Changes to a minibinder against the methyltransferase RlmH

A phenylalanine on one of the target's helices lay amid a hydrophobic patch, with acidic and basic side chains around it. The target was ribosomal RNA large subunit methyltransferase H (RlmH) from Gammaproteobacteria, and the binder was a 69-residue helical miniprotein. All structures were models of the two bound together, and every binding outcome was predicted from them rather than measured.

Target sequence: MILNHYGIEQKVIKLNLIYIKNSKTKYIKEFENDLITRIKRLIEIKTIPLSHKKKFSSNKELINHEGELFMKELKDIDIFYCFDKEGEKFNSENFSKLIFSQNKTIHLIIGGAFGISADVKTKAKKLISFSDMEFSHEIFRIMLLEQIYRAQCIFTNHPYHQN

Starting binder: MSKAEKLFEEIKNLSFDEIREFLTALAERGLLDEETFVKAMSKLYKHNPKNHRELMEFFLEFYNKFFGR

Modelled complex:
């Protein structure tokens, strides 16, 4: 039995991972599923891929359309977080505290190839960064899932984080 | 067997130094595509449960070097 800060049984955290689907999605699926399975002890993850059918003549038009998809998905959501390389820097301990201090479903937003529209970022509770390194958004999703797994390990078993 | 399965079988018992050297040689010769690399690393991650953090760090560093933008 795992106890929270107040000595009460820790409630399962619900987490929605909202992202833009692209052509690489299928070949990382096995890796993604393995990580999600390892996380399910205290965190229930739901992945929500968003997609579009149009090709755009500019990155600005693409980013704006992706923003509309996010805003539609987030329509009734008060609190969500975006990943952005210029966001607030988090280490694994601070990320664990963020996740396990929540009493509502956590909504995490990963932008497409060219980032997240300003409209979405302005509404986010916080912009988060783990690294200045650029990844494809599929590979960023793998890194994020590992960070979520580590956050769970920190909450349940502090000594292994430092190794 | 798929390319990813063949690659996984070649590297599953190697040390990380040996894996890095082997994969770097393939990538520099243009013989390692992104999909094959990602799928093989997924298999290695599943196969090697005690080294998940080290393996993830290797995966991300190698990916960024050879397949990043």
């Amino acid at each position: 039995m795992i106890l929270n800060h107040y000595g009460i049984e820790q409630k399962v955290i619900k987490l929605n991972l909202i992202y833009i689907k692209n052509s690489k999605t299928k070949y990382i699926k096995e890796f993604e599923n393995d990580l999600i399975t390892r996380i399910k002890r205290l965190i229930e993850i739901k992945t929500i891929p968003l997609s579009h059918k149009k090709k755009f003549s500019s990155n600005k038009e693409l980013i704006n359309h992706e923003g509309e998809l996010f805003m539609k998905e987030l329509k009734d959501i008060d609190i969500f977080y975006c990943f952005d390389k210029e966001g607030e820097k988090f280490n694994s301990e601070n990320f664990s505290k963020l996740i396990f201090s929540q009493n509502k479903t956590i909504h995490l937003i990963i932008g497409g190839a060219f980032g997240i529209s300003a409209d979405v970022k302005t509404k986010a509770k916080k912009l988060i960064s783990f690294s200045d390194m650029e990844f494809s958004h599929e590979i960023f999703r793998i890194m994020l899932l590992e960070q979520i797994y580590r956050a769970q390990c920190i909450f349940t078993n502090h000594p292994y984080h430092q190794n | 067997m798929s390319k990813a399965e063949k690659l996984f079988e070649e590297i599953k018992n190697l040390s990380f130094d040996e894996i890095r050297e082997f994969l770097t040689a393939l990538a520099e010769r243009g013989l390692l595509d992104e999909e094959t690399f990602v799928k093989a690393m997924s298999k290695l991650y599943k196969h090697n449960p005690k080294n998940h953090r080290e393996l993830m760090e290797f995966f991300l560093e190698f990916y960024n070097k050879f397949f990043g933008r």

That phenylalanine was the target's Phe31. The binder's third helix lay along the target's Tyr27, Ile28, Phe31 and Leu35, while its fourth reached from Phe31 to Ile139, Ile142, Met143 and Glu146. Each mutant was made from the best design so far, the baseline, and compared with it. Changed residues always belong to the binder.

Met56→Tyr replaced a fourth-helix methionine that touched the target's Phe31, Ile142 and Glu146. The mutant ranked lower and was set aside. Tyrosine reached the target's Leu35 and hydrogen-bonded to its Asp34, and the binder's Glu57 paired with target Arg150. However, the Ile142 contact disappeared, as did the hydrogen bond from binder Ser42 to the Phe31 backbone. The rigid ring probably fitted less well than a flexible chain.

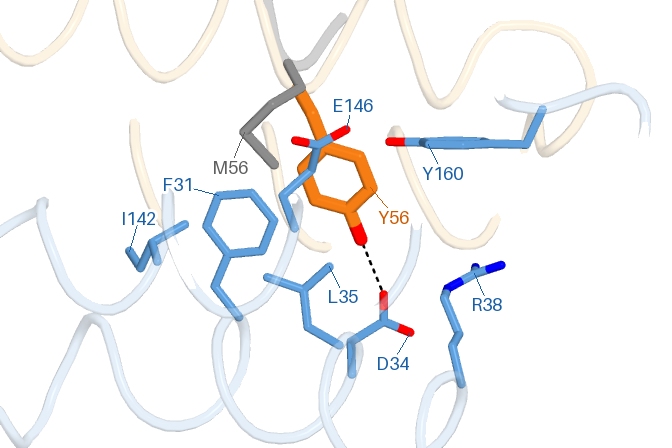
Met56→Tyr, with the old side chain gray, the new one orange and target residues blue, including Phe31, Asp34, Leu35 and Ile142. Each close-up shows one of several predicted models, with close polar atoms joined by dashes; only those that persist from model to model count as bonds in the text.

Glu34→Asp + Tyr45→Glu altered the third helix. Glu34 had formed a salt bridge with the target's Lys24 and a hydrogen bond with its Tyr27, while Tyr45 rested against Phe31 and Leu35. Computed binding went down sharply, and the pair was dropped. No reliable bound arrangement emerged. Putting a charge against hydrophobic residues was a plausible cause, though the two changes were not separated.

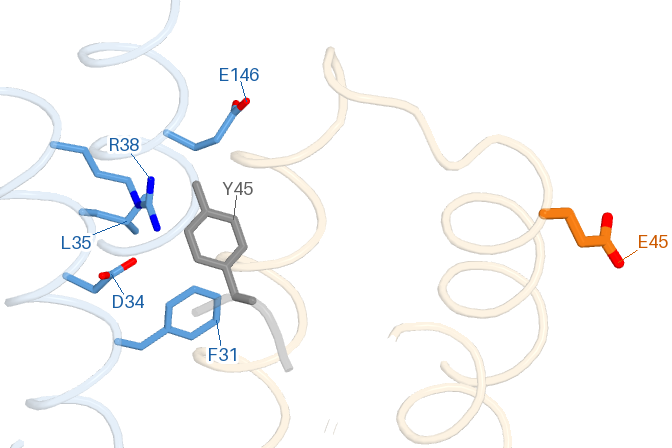
Tyr45→Glu, laid onto the baseline's pose near the target's Phe31, Asp34 and Leu35.

Met56→Gln + Phe59→Met changed neighbours on the fourth helix. Both had touched the target's Phe31, with Met56 also meeting Ile142 and Glu146, and Phe59 meeting Ile139. This mutant ranked far lower and was discarded. Its position on the target was uncertain. Adding an amide while removing an aromatic ring may have disrupted the hydrophobic centre.

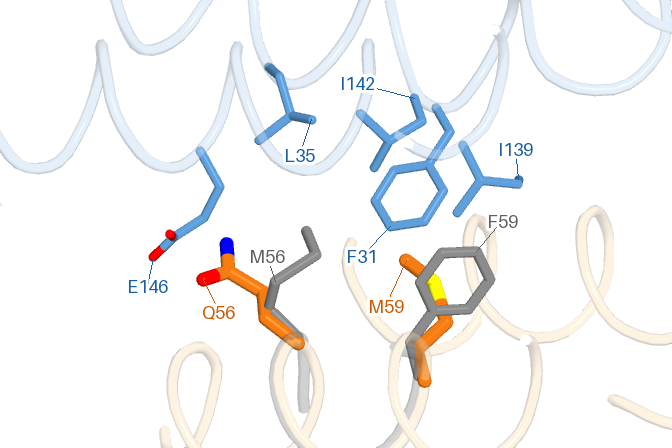
Met56→Gln + Phe59→Met, laid onto the baseline's pose beside the target's Phe31, Ile139 and Ile142.

Glu35→Val exchanged a third-helix glutamate that leaned against the target's Tyr27. The modelled interaction was about as strong as before, so the baseline stood. Valine touched the same ring, suggesting that this contact did not need a charge.

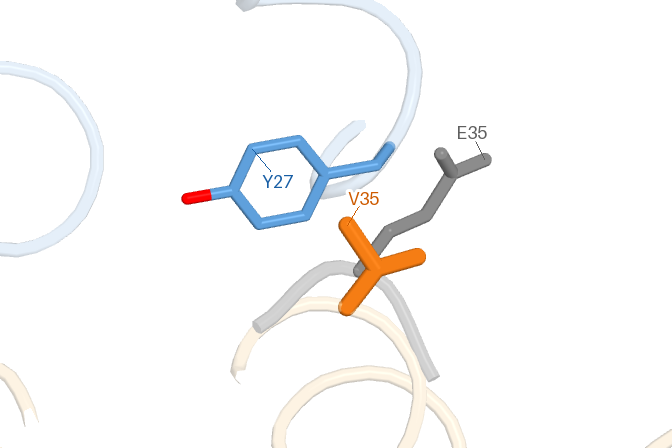
Glu35→Val next to the target's Tyr27.

Ser42→Asn replaced a third-helix serine that touched the target's Phe31 and hydrogen-bonded to its backbone. Computed binding went up by a large margin, and this became the baseline. Asparagine stayed against Phe31 but hydrogen-bonded to the target's Asp34 instead. The binder's Lys46 also gained a salt bridge with that aspartate, and its Leu60 reached target Ile139. The longer amide probably suited the boundary between ring and acid, letting the neighbouring residues settle too.

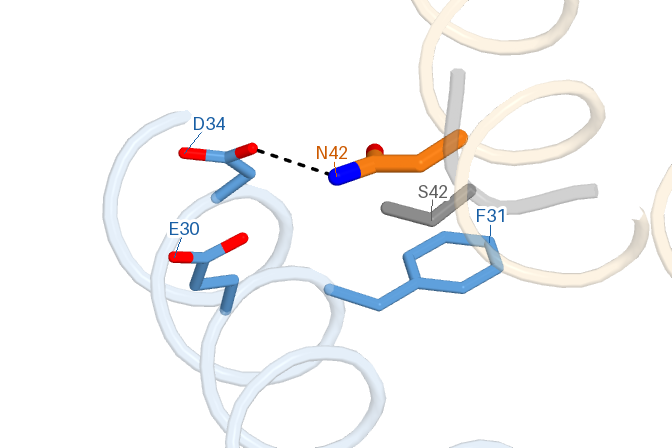
Ser42→Asn among the target's Glu30, Phe31 and Asp34.

Lys46→Gln, one helical turn along, changed the lysine paired with the target's Asp34. The ranking was essentially level, and lysine was retained. Glutamine gave up the salt bridge and hydrogen-bonded to the target's Arg38, so one polar contact apparently made up for the other.

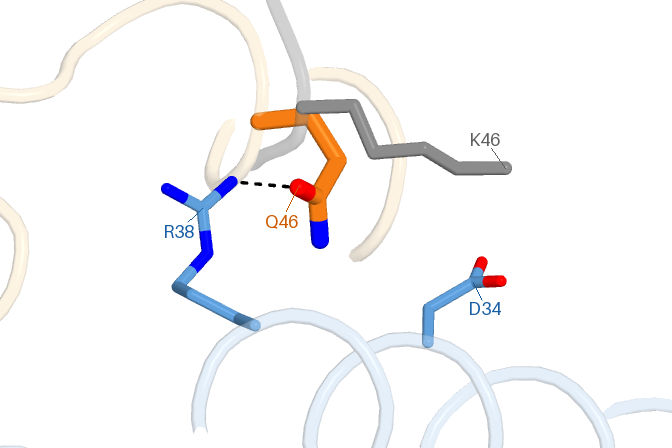
Lys46→Gln with the target's Asp34 and Arg38.

Leu31→Glu + Met56→Phe combined a loop position that had no lasting contact with the target and the methionine lying against Phe31, Ile142 and Glu146. The modelled interaction got weaker, and neither change was kept. The new glutamate also stayed clear of the target. Phenylalanine kept methionine's partners and added Met143, but the binder's Phe59 lost target Ile139. The ring may have crowded its neighbour, although an effect of the loop change could not be excluded.

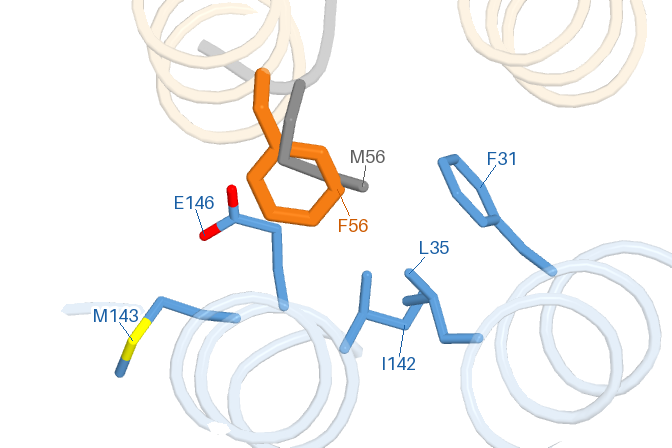
Met56→Phe among the target's Phe31, Ile142, Met143 and Glu146.

His52→Arg + Met56→Phe put the same ring in place of that methionine and also replaced a fourth-helix histidine that hydrogen-bonded to the target's Arg38. The mutant ranked much lower and was abandoned. It could not be placed with confidence. An arginine near Arg38 could have been repelled, adding to any crowding at position 56.

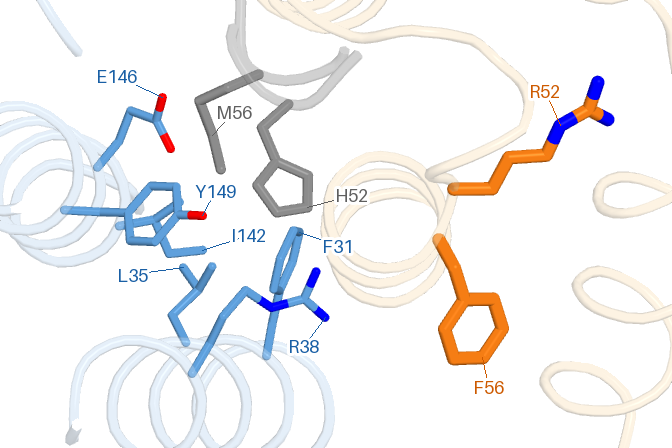
His52→Arg + Met56→Phe, laid onto the baseline's pose near the target's Phe31, Arg38 and Tyr149.

Lys39→Arg + Glu57→Asp preserved both charges. Lys39, on the third helix, had lain against the target's Tyr27, while Glu57, on the fourth, had no persistent partner. The pair ranked higher, and both changes entered the baseline. Arginine kept Tyr27 and added a salt bridge to the target's Glu30, whereas Asp57 made no consistent contact in this model. Arginine's longer reach offered a likely explanation, but neither change was tested alone.

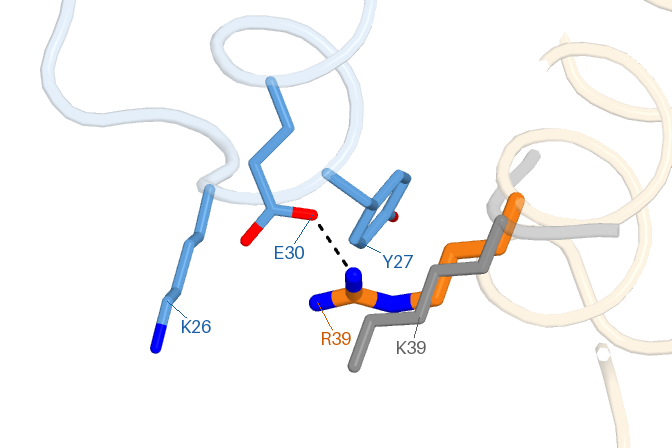
Lys39→Arg beside the target's Lys26, Tyr27 and Glu30.

Glu34→Ala shortened the binder glutamate that touched and hydrogen-bonded to the target's Tyr27. Computed binding hardly moved, and the baseline was unchanged. Alanine still met the ring without the hydrogen bond, which suggested that this peripheral bond contributed little.

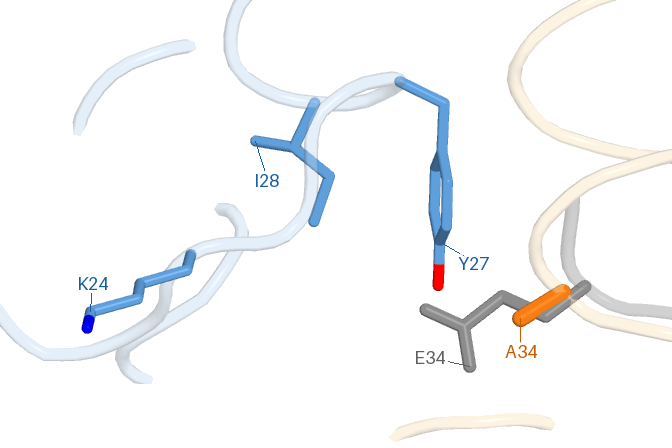
Glu34→Ala near the target's Lys24, Tyr27 and Ile28.

Phe59→Trp enlarged the ring nestled among the target's Phe31, Ile139 and Ile142. The modelled interaction got much weaker, so phenylalanine stayed. The mutant had no dependable binding position. The indole was probably too large for a space that phenylalanine already filled.

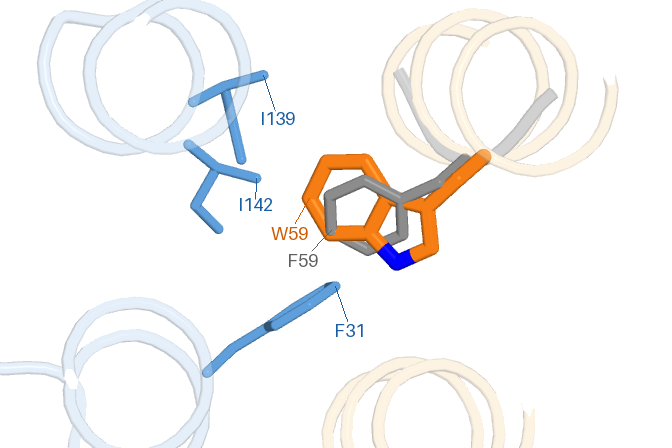
Phe59→Trp with the target's Phe31, Ile139 and Ile142.

Tyr63→Ile replaced a ring near the end of the fourth helix that touched the target's Ile28 and Ile139. Computed binding went up, and isoleucine was carried forward. It kept only Ile139, but the binder's terminal Arg69 gained a backbone-to-backbone hydrogen bond with target Ser136, and its Tyr45 met target Arg38. The smaller side chain may have let the binder's tail approach the target.

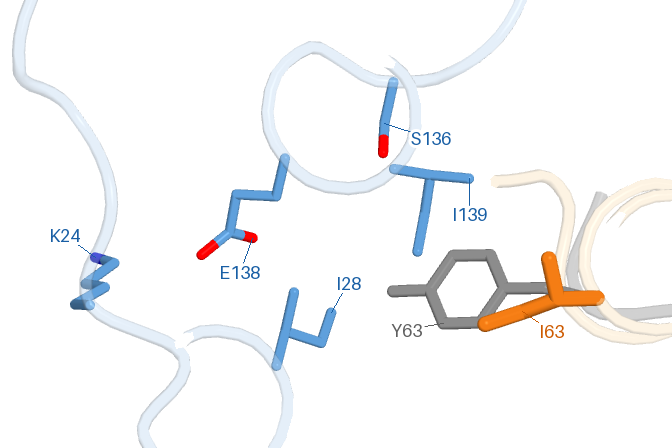
Tyr63→Ile near the target's Ile28, Ser136 and Ile139.

His52→Arg was made alone, in a baseline where the histidine rested against the target's Tyr149. It ranked far lower and was not adopted. No trustworthy complex was obtained, so this change could do harm without Phe56. A long, positive side chain probably fitted poorly in the region of the target's Arg38 and Tyr149.

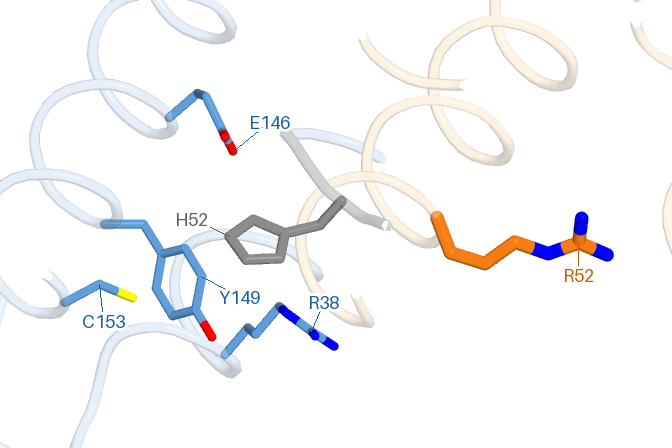
His52→Arg, laid onto the baseline's pose by the target's Arg38, Glu146 and Tyr149.

Met56→Phe was also made alone, with the methionine now touching the target's Phe31, Leu35, Ile142 and Glu146. Computed binding went down steeply, and methionine remained. The ring traded Leu35 for Met143, and the binder's Arg53 reached target Tyr160. Meanwhile, binder Tyr45 lost a hydrogen bond to Glu146 and binder Phe59 lost Ile142. As with the earlier aromatic replacements, the bulk seemed to disturb surrounding contacts.

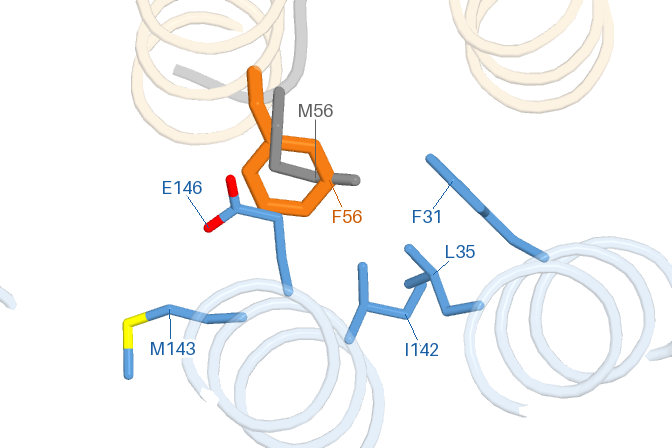
Met56→Phe amid the target's Phe31, Leu35, Ile142, Met143 and Glu146.

Asn42→Arg changed the asparagine that touched the target's Phe31 and hydrogen-bonded to its Asp34. The mutant ranked about equally, leaving asparagine in place. Arginine kept Phe31 and formed salt bridges with the target's Glu30 and Asp34, while binder Val38 lost target Ile28. The gains and the loss may have cancelled; both residues could span the ring and the acid.

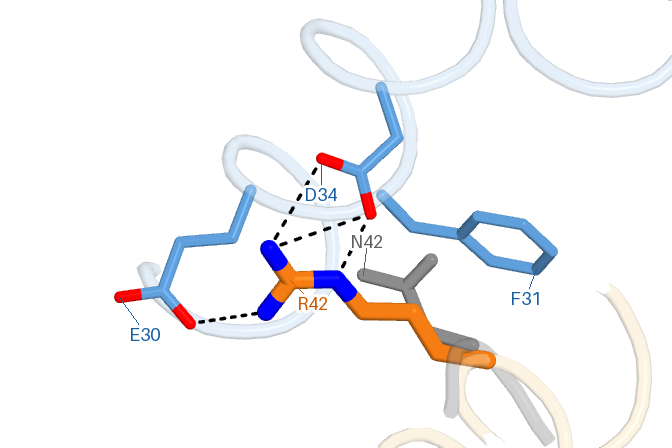
Asn42→Arg alongside the target's Glu30, Phe31 and Asp34.

Met56→Gln put an amide of similar length where methionine met the target's Phe31, Leu35, Ile142 and Glu146. The modelled interaction got far weaker, and the change was rejected. The binder's placement became unreliable even with Phe59 intact. Size alone was evidently not enough, probably because burying an amide among hydrophobic residues is costly.

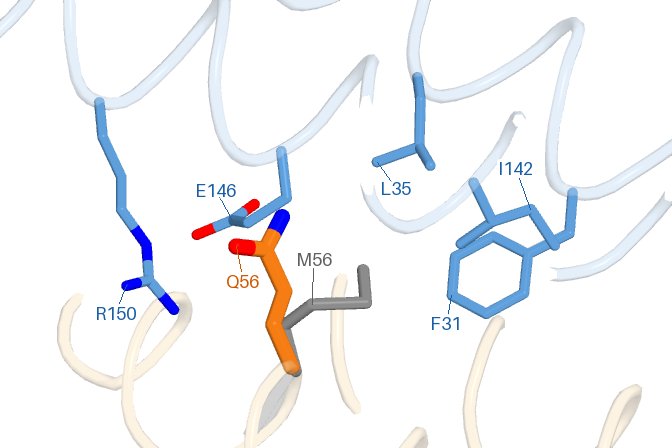
Met56→Gln, laid onto the baseline's pose among the target's Phe31, Leu35, Ile142 and Glu146.

Met56→Lys introduced a positive charge into the same mostly hydrophobic surroundings, next to the target's Glu146. This mutant ranked much lower and was left behind. The modelling found no convincing bound position. Any attraction to the glutamate was presumably outweighed by the cost of stripping water from the amine.

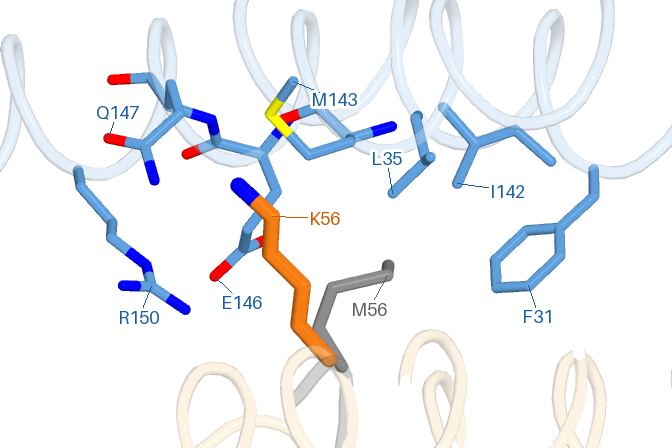
Met56→Lys, laid onto the baseline's pose near the target's Phe31, Ile142 and Glu146.

Arg69→Ala trimmed the binder's C-terminal residue. The arginine had hydrogen-bonded to the target's Thr25 and Ser136, including the backbone link to Ser136, formed a salt bridge with Glu138 and touched Ile139. Computed binding went down heavily, so arginine was kept. Alanine held no stable contact with the target, not even through its backbone. The side chain had probably anchored the whole tail.

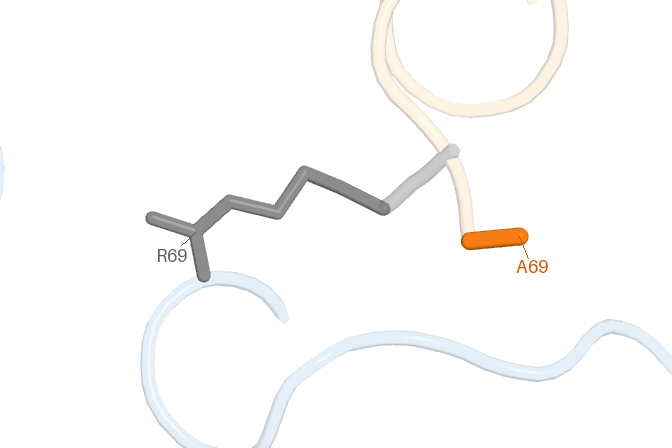
Arg69→Ala, with the old binder laid onto the new pose and no target residue close enough to be drawn.

The best design overall carried Lys39→Arg + Ser42→Asn + Glu57→Asp + Tyr63→Ile. It ranked far higher than the starting binder, and its interface was predicted with confidence. In this model, the binder's Asp57 formed a salt bridge with the target's Arg150.

Final binder: MSKAEKLFEEIKNLSFDEIREFLTALAERGLLDEETFVRAMNKLYKHNPKNHRELMDFFLEFINKFFGR

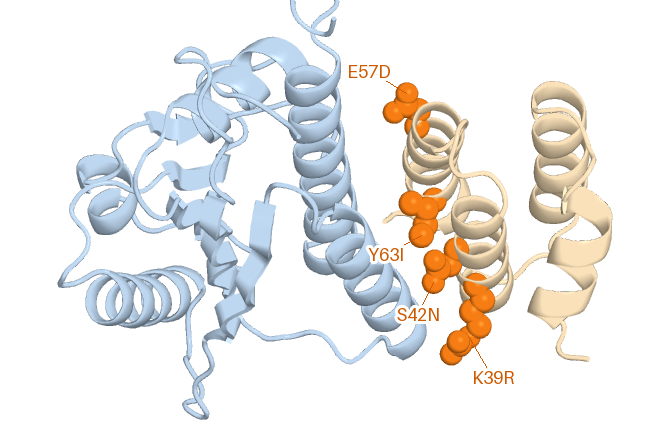
The final complex, with the target pale blue, the binder pale orange and side chains that differ from the start as orange spheres.

The predictions favored a closely fitted hydrophobic centre over the target's Phe31, Leu35, Ile139 and Ile142. Binder position 56 did best with flexible, nonpolar methionine, and position 59 with phenylalanine. Tyr45 and Leu60 bordered them, although neither was changed alone. At position 63, isoleucine was preferred to the larger tyrosine.

Around that centre, the models favored side chains that reached the target's acids: asparagine or arginine at binder position 42 for Asp34, arginine at 69 for Glu138 and its neighbours, and probably arginine at 39 for Glu30. Binder positions 34, 35 and 46 tolerated the single changes tried. The choices to avoid, by these predictions, were aromatic, amide or positively charged side chains at 56, tryptophan at 59, arginine in place of His52, and trimming Arg69 to alanine.